Antibody variants against a DUF2288 domain-containing protein

The starting design is an antibody Fv that sits across loops and neighboring helices of its target, a DUF2288 domain-containing protein from Gammaproteobacteria. All structures and binding effects here are computed, not measured.

Target sequence: MSSVPSRDELKAKLNLETSRIHWHDLQTYFARGQVVRVAPELDILEVAAELASDNKTRFQQWMQESKVGDVAADLAQAWYDRNAELWAVVIAPWVLVQDRSGRVLH

Starting design: VH: QVELVQSGAEVKKPGESLKISCKGSGYTFTENNIGWVRQAPGKGLEWMGEIVPKRDYTEYSPSFQGQVTISADKSISTAYLQWSSLKASDTAMYYCARRGRIDLPLDYWGQGTLVTVSS VL: DIALTQPASVSGSPGQSITISCTGTSSNIGRNNYVSWYQQHPGKAPKLMIYEVSKRPSGVSNRFSGSKSGNTASLTISGLQAEDEADYYCSSIDSDTLHTVFGGGTKLTVL

The predicted pose of the binder on its target:
Amino acid sequence: MSSVPSRDELKAKLNLETSRIHWHDLQTYFARGQVVRVAPELDILEVAAELASDNKTRFQQWMQESKVGDVAADLAQAWYDRNAELWAVVIAPWVLVQDRSGRVLH
Amino acid sequence: QVELVQSGAEVKKPGESLKISCKGSGYTFTENNIGWVRQAPGKGLEWMGEIVPKRDYTEYSPSFQGQVTISADKSISTAYLQWSSLKASDTAMYYCARRGRIDLPLDYWGQGTLVTVSS
Amino acid sequence: DIALTQPASVSGSPGQSITISCTGTSSNIGRNNYVSWYQQHPGKAPKLMIYEVSKRPSGVSNRFSGSKSGNTASLTISGLQAEDEADYYCSSIDSDTLHTVFGGGTKLTVL
């Protein structure tokens, strides 16, 4: 483990940097196009690790499946109206966000 | 096939206004930011700022904040760089460049617009 | 703004390898992987050669490689050819300001 951290080590580091944040506090990042929505069924730390990796093939697959991507205008408005509280992970310049209020628990 | 085509060279006098353009094609214009880069004669590249067409939001370098206006017209896939009152020190080559969506390089560049402001 | 520092010039002979350095800070080089390198021939627009520190776009020769250590990024050109004579700029996105910065540029001369 001298030169490249394991996936588990990277995820542990990212977990320490995970925070809860309100949508109103993300408006500058949203305006800049730097907010990435993560579907509730995904592990946001795994998505962050893929974004940080050299090979982004899984990230691109998730985008094609609409599990990862931009915040659509109607969703952004809904989050704004209630000042949604989101889980967030920063991979500069990106802020990954996940709304867990509608999460399917199985 | 991504292409950015800029408006032609300009020769202006100090105090005149100017608006130059950058038209994108071969991609969905609103999916990528467009940045503007200045290169004064014999000098290096300077990032001036960048527009997010989807959000109609512009970020400026501190050196250029209040000095220029960056805008876009999404209906014709065109970004603009605009001066209200040109100075001789604005003489430079101006490039527009597209920001890659995930990997964030300036991946496609316009051919440049030479602006000459004679004193 | 904090500029990225590059040597003003480097030179090499055909067939040799050369390396161009790009030194910044923790916020613009050390903590992120959004380092890019651009080649600019006289009178031409810059061309992307390397992105994300070490990746090459399609159509860029594998003679061009990139790396990063600490706050210094490096562009290496192996098997130097006359066509490589150009200006080279590094660029990054500052993690604190989220602004793009460029290095001052390096003139590569092939002797």

Numbering runs sequentially along each chain, not by an antibody scheme. Heavy CDR-H2 covers target F30, A31 and R32 and forms salt bridges with R32 and D70. Heavy CDR-H3 lies against target K56, F59, M63, P93 and W94. The light chain meets the target around P93, D54 and K56. Each mutant is made from and compared with the working design, the best so far, which is initially the starting design.

1. Heavy I102 rests against target K56, F59 and M63, while light N33 has no steady contact. Say whether heavy I102->L with light N33->D hurts or helps binding.

Prediction: Hurts. The mutant has no reliable pose. Leucine may fit this largely nonpolar patch less well than isoleucine, or the added negative charge may be unwelcome; the two effects cannot be separated.

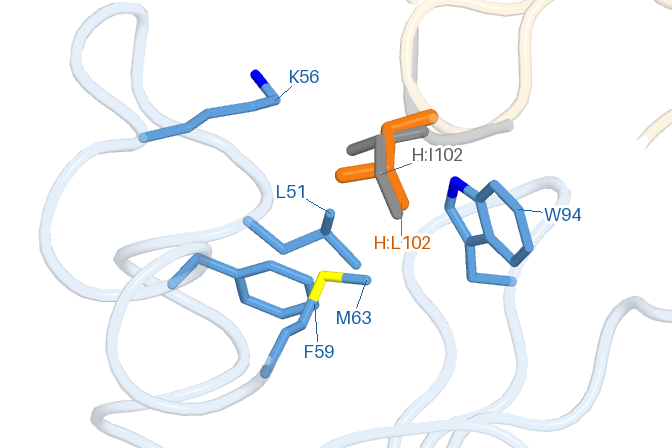
Heavy I102->L near target K56, F59 and M63, with the old side chain gray, the new one orange and target residues blue. Only one of the repeated predictions is pictured each time, with dashes for its possible hydrogen bonds; the description keeps to bonds found in a majority of the models.

2. Heavy V52 leans on target R32, and heavy R101 grazes target D70 and W94. Would a mutant with heavy V52->W and R101->I bind better or worse than the working design?

Prediction: Worse. Its placement is too uncertain to give new contacts. Tryptophan may crowd the target loop around R32, though losing the arginine could also matter.

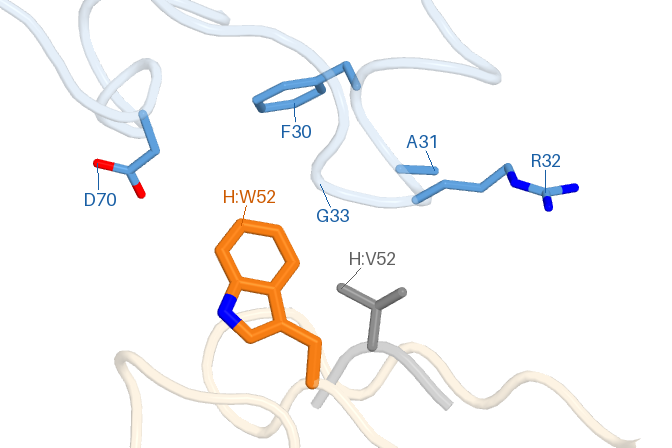
Heavy V52->W beside target A31, R32 and G33.

3. Heavy D103 has no lasting contact, whereas light Y34 lies against target P93 and hydrogen-bonds to target W94. Does heavy D103->T with light Y34->N help or hurt?

Prediction: Hurts badly. No dependable pose emerges. Asparagine probably cannot cover the proline as an aromatic ring does, but the heavy-chain swap may also disturb CDR-H3.

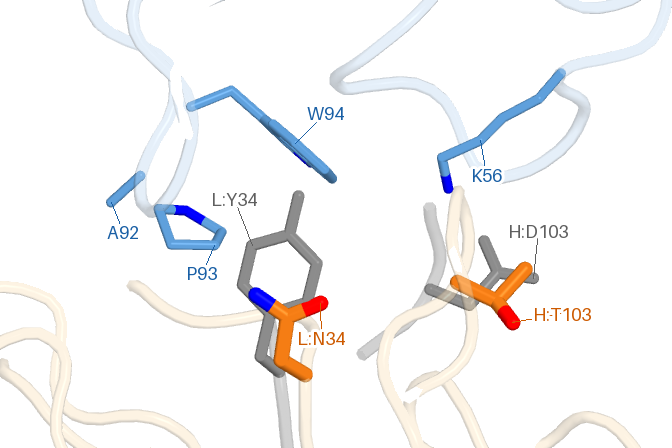
Light Y34->N and heavy D103->T, with target K56, P93 and W94.

4. Heavy T58 sits in CDR-H2 without steadily touching the target. How would binding shift with heavy T58->A?

Prediction: It would probably not shift. Alanine makes no steady contact either, suggesting that this side chain matters little to the interface. The working design keeps threonine.

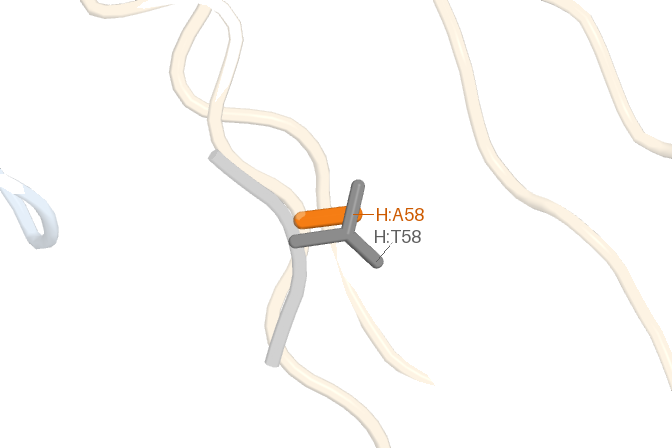
Heavy T58->A, with no target residue close enough to draw.

5. Light E52 forms a salt bridge with target K56, and heavy D103 has no regular target partner. What does heavy D103->E with light E52->L do to affinity?

Prediction: Reduces it sharply. The mutant cannot be placed with confidence. Leucine cannot pair with the lysine's charge, which is a plausible cause, although the longer acid in CDR-H3 may contribute.

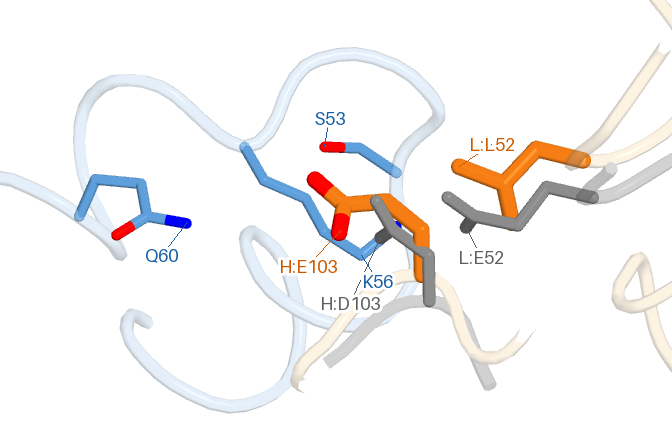
Light E52->L and heavy D103->E, with target S53, K56 and Q60.

6. Heavy R55 hydrogen-bonds to the backbone of target F30 and lies along target F30 and A31. Say whether heavy R55->W hurts or helps binding.

Prediction: Hurts greatly. This swap alone leaves no trustworthy pose. A slender, flexible arginine can reach a backbone carbonyl with its charged tip, and a rigid indole probably cannot take its place.

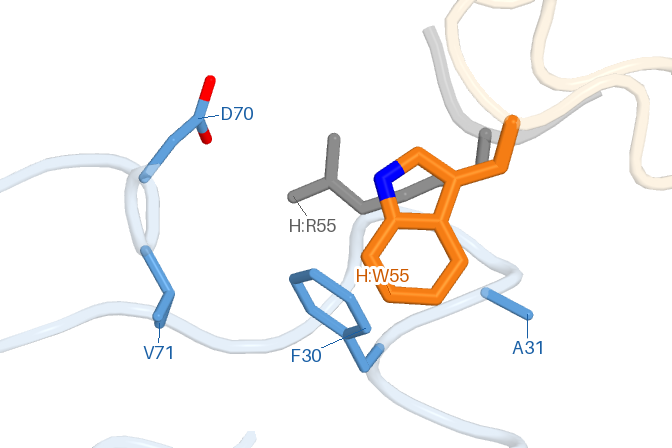
Heavy R55->W laid onto the earlier design's pose, near target F30, A31, D70 and V71.

7. Light S95 only brushes target A92. Would the light S95->G mutant bind better or worse than the working design?

Prediction: Neither; about the same. Glycine has no steady contact, and heavy E31 is no longer near the like charge of target D70. The serine's faint touch seems worth little, and the swap is not kept.

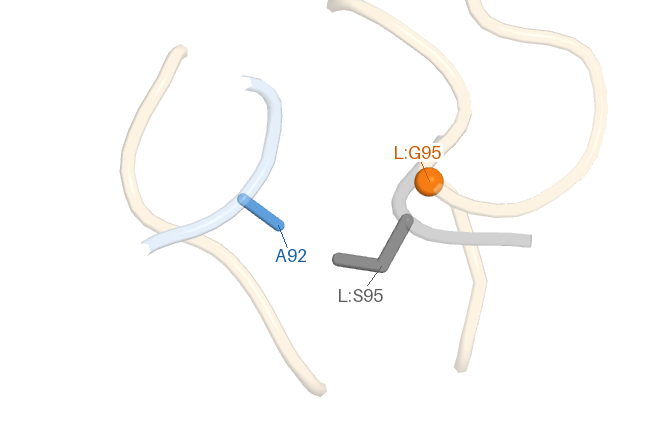
Light S95->G beside target A92.

8. Heavy R101 skims target D70 and W94, while light L98 nestles against target Y29, R32 and P93. Does heavy R101->M with light L98->Q help or hurt?

Prediction: Neither. Methionine just reaches target M63 and W94, and glutamine stays against target R32 and P93 but leaves Y29. Heavy R55 gains a salt bridge with target D70, which no longer lies near heavy E31. These changes may be minor or may cancel, and neither swap is carried forward.

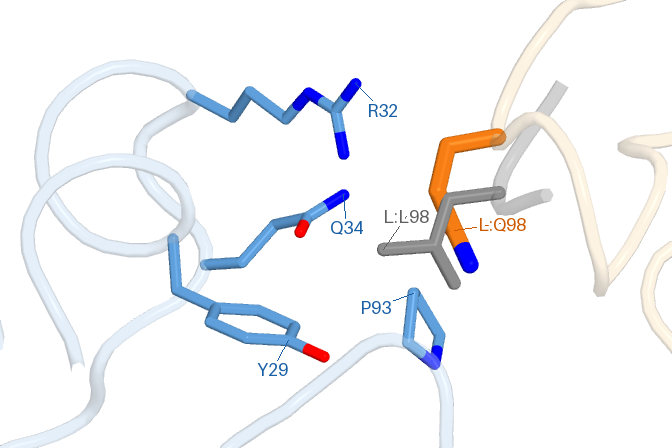
Light L98->Q among target Y29, R32, Q34 and P93.

9. Heavy V52 contacts target R32, and light S95 scarcely reaches target A92. How would binding shift with heavy V52->F and light S95->L?

Prediction: It would probably strengthen. Phenylalanine covers target R32 and G33, and leucine settles against target A92. Heavy R55 gains a salt bridge with target D70, while light L98 loses contact with target R32. Both larger side chains plausibly fill spare room, though neither can be credited alone. This mutant becomes the working design.

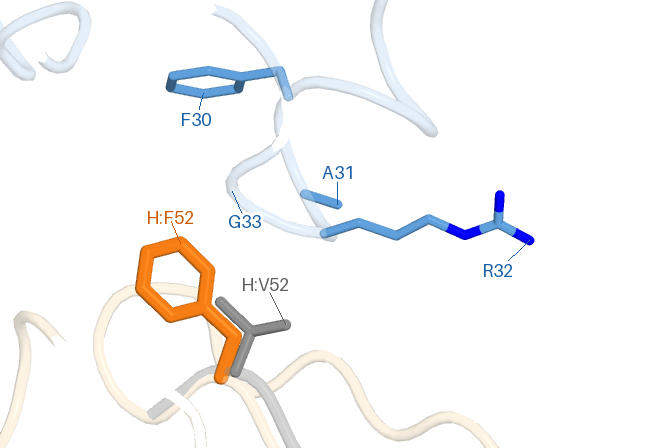
Heavy V52->F beside target F30, A31, R32 and G33.

10. Light L98 now rests only on target P93. What does light L98->Q do to affinity in this setting?

Prediction: Raises it. Glutamine hydrogen-bonds to target Q34, apparently a better use of the position than leucine's limited packing. That bond is absent in mutant 8, so the benefit seems to depend on the surrounding residues. The swap is kept.

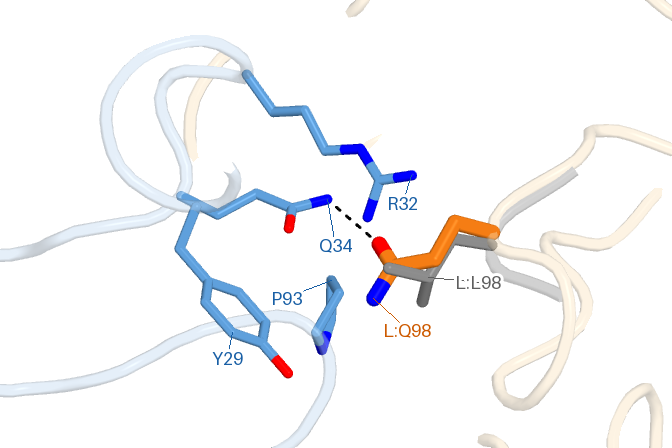
Light L98->Q with target Y29, R32, Q34 and P93.

11. Heavy F52 covers target R32 and G33, and light Q98 hydrogen-bonds to target Q34. Say whether heavy F52->A with light Q98->L hurts or helps binding.

Prediction: Hurts severely. Alanine hardly reaches target A31 and R32, and leucine returns to target P93 without the bond to Q34. Heavy R55 also loses a hydrogen bond to the backbone of target V71. Undoing the previous swap probably explains part of the drop, and the space left by the ring may add to it.

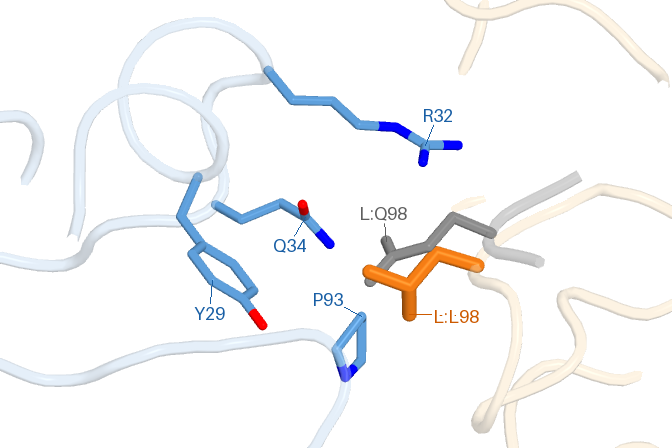
Light Q98->L among target Y29, R32, Q34 and P93.

12. In the working design, heavy R101 hydrogen-bonds to the backbone of target G33 and lies against target W94. Would the heavy R101->Y mutant bind better or worse?

Prediction: Better. Tyrosine fits against target M63 and W94. The backbone of heavy I102 gains a hydrogen bond to that tryptophan, while light Y34 loses its own. An aromatic ring likely suits these nonpolar neighbors better than a charged group does, and may fill the space more fully than the methionine of mutant 8. The swap joins the working design.

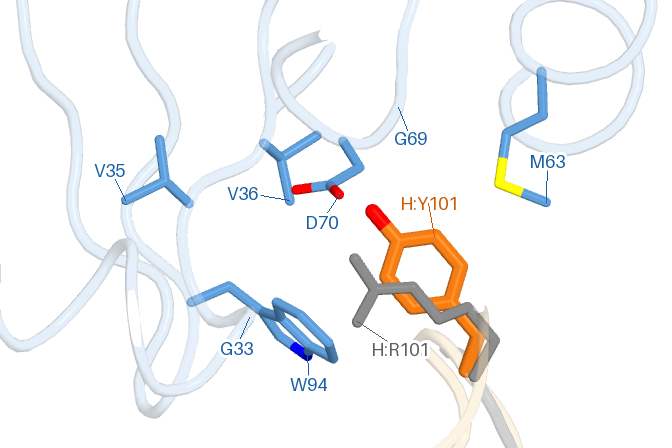
Heavy R101->Y near target G33, M63, D70 and W94.

13. Heavy K54 forms a salt bridge with target D70. Does heavy K54->Y help or hurt?

Prediction: Hurts a great deal. The pose shifts, and the tyrosine lies against target P93 and W94. Heavy R55 loses its hydrogen bond to the target F30 backbone, heavy I102 loses its backbone bond to target W94, and heavy E31 moves away from target D70. The lysine's charge pair probably helps hold the antibody in register.

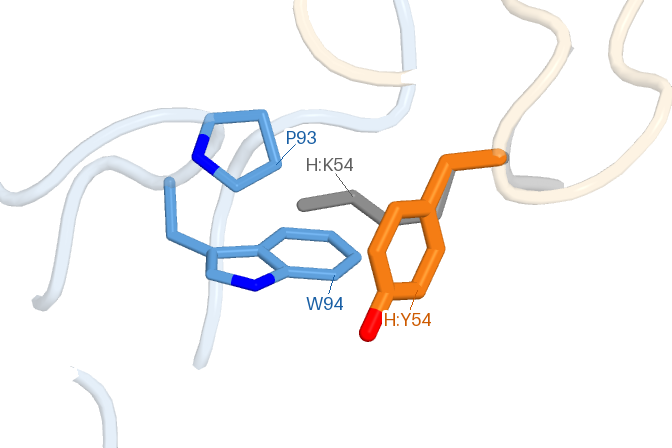
Heavy K54->Y near target P93 and W94, with the old binder laid onto the new pose.

14. Heavy R55 lies along target F30 and A31, hydrogen-bonds to the F30 and V71 backbones and pairs with D70. Heavy Y57 covers target A31 and R32 and hydrogen-bonds to R32. How would binding shift with heavy R55->I and Y57->F?

Prediction: It would likely weaken markedly. No convincing pose remains. Both swaps keep nonpolar bulk but remove hydrogen-bonding groups, suggesting that packing alone is not enough here. Given mutant 6, losing the arginine could explain much of the drop.

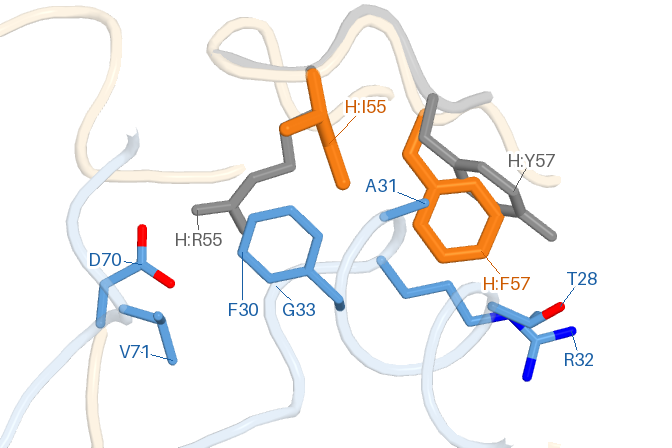
Heavy Y57->F and R55->I laid onto the earlier design's pose, near target F30, A31, R32, D70 and V71.

15. Heavy F52 sits against target R32 and G33, while heavy Y57 touches target A31 and R32 and hydrogen-bonds to the latter. What do heavy F52->W and Y57->T do to affinity?

Prediction: They reduce it steeply. Tryptophan touches target A31, R32, G33 and D70. Threonine still meets target A31 and R32, but bonds to the A31 backbone instead of R32. Heavy I102 loses its backbone bond to target W94, and heavy E31 is no longer near target D70. These contacts do not readily explain so large a drop, though the indole may strain the fit.

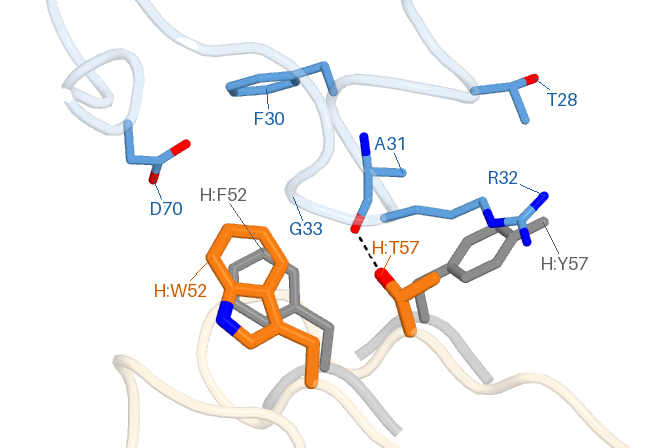
Heavy F52->W and Y57->T, with target A31, R32, G33 and D70.

16. Heavy R55 engages target F30, A31, D70 and V71, and light Y34 rests on target P93. Say whether heavy R55->W with light Y34->G hurts or helps binding.

Prediction: Hurts substantially. The pose is too uncertain to interpret. The tryptophan swap is very costly by itself in mutant 6, so any added cost of removing the tyrosine ring is unknown.

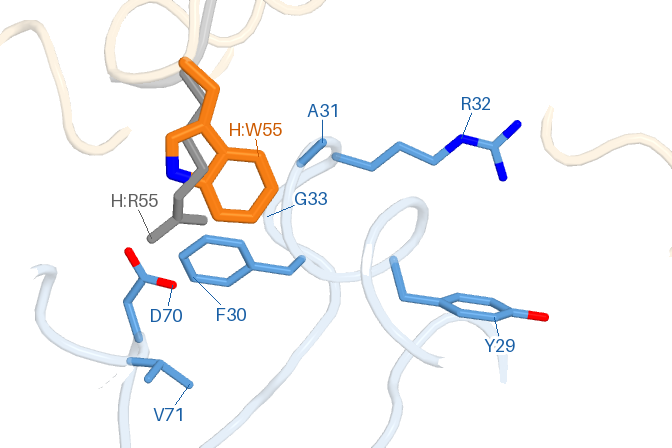
Heavy R55->W laid onto the earlier design's pose, beside target F30, A31, D70 and V71.

The best design overall is mutant 12, which carries heavy V52->F and R101->Y with light S95->L and L98->Q. It is predicted to bind far better than the start, and its interface is modelled with confidence.

Final design: VH: QVELVQSGAEVKKPGESLKISCKGSGYTFTENNIGWVRQAPGKGLEWMGEIFPKRDYTEYSPSFQGQVTISADKSISTAYLQWSSLKASDTAMYYCARRGYIDLPLDYWGQGTLVTVSS VL: DIALTQPASVSGSPGQSITISCTGTSSNIGRNNYVSWYQQHPGKAPKLMIYEVSKRPSGVSNRFSGSKSGNTASLTISGLQAEDEADYYCSSIDLDTQHTVFGGGTKLTVL

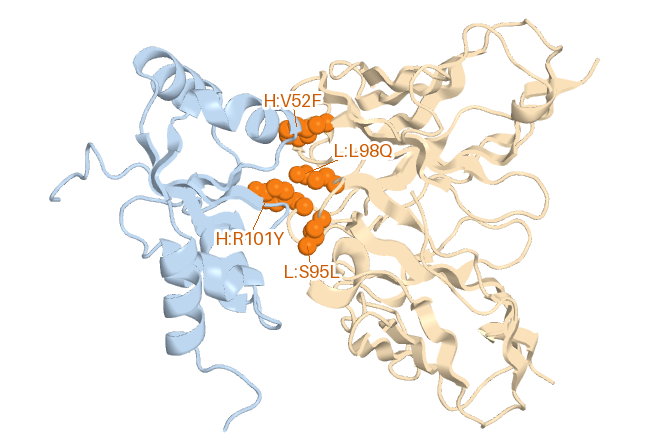
The whole final complex, with the target pale blue, the binder pale orange and side chains that differ from the start as orange spheres.

The predictions favor a binder that meets target D70 and the nearby backbone with positive, flexible side chains: lysine at heavy 54 and arginine at heavy 55. Single swaps also support tyrosine at heavy 101, against target M63 and W94, and glutamine at light 98 where it can reach target Q34.

With less certainty, since the evidence comes from paired swaps, they favor phenylalanine at heavy 52 and tyrosine at heavy 57 around target R32, and isoleucine at heavy 102 near target F59. The same holds for leucine at light 95 on target A92, tyrosine at light 34 on target P93 and glutamate at light 52 opposite target K56. Heavy E59 pairs with target R32 and heavy L104 covers target P93 and W94, but neither is varied.

The predictions argue most directly against trading heavy K54 or R55 for a bulky aromatic residue. They also disfavor combinations that put alanine or tryptophan at heavy 52, shrink light Y34 or remove the charge of light E52. Added packing appears to pay when it leaves the central charge pairs in place.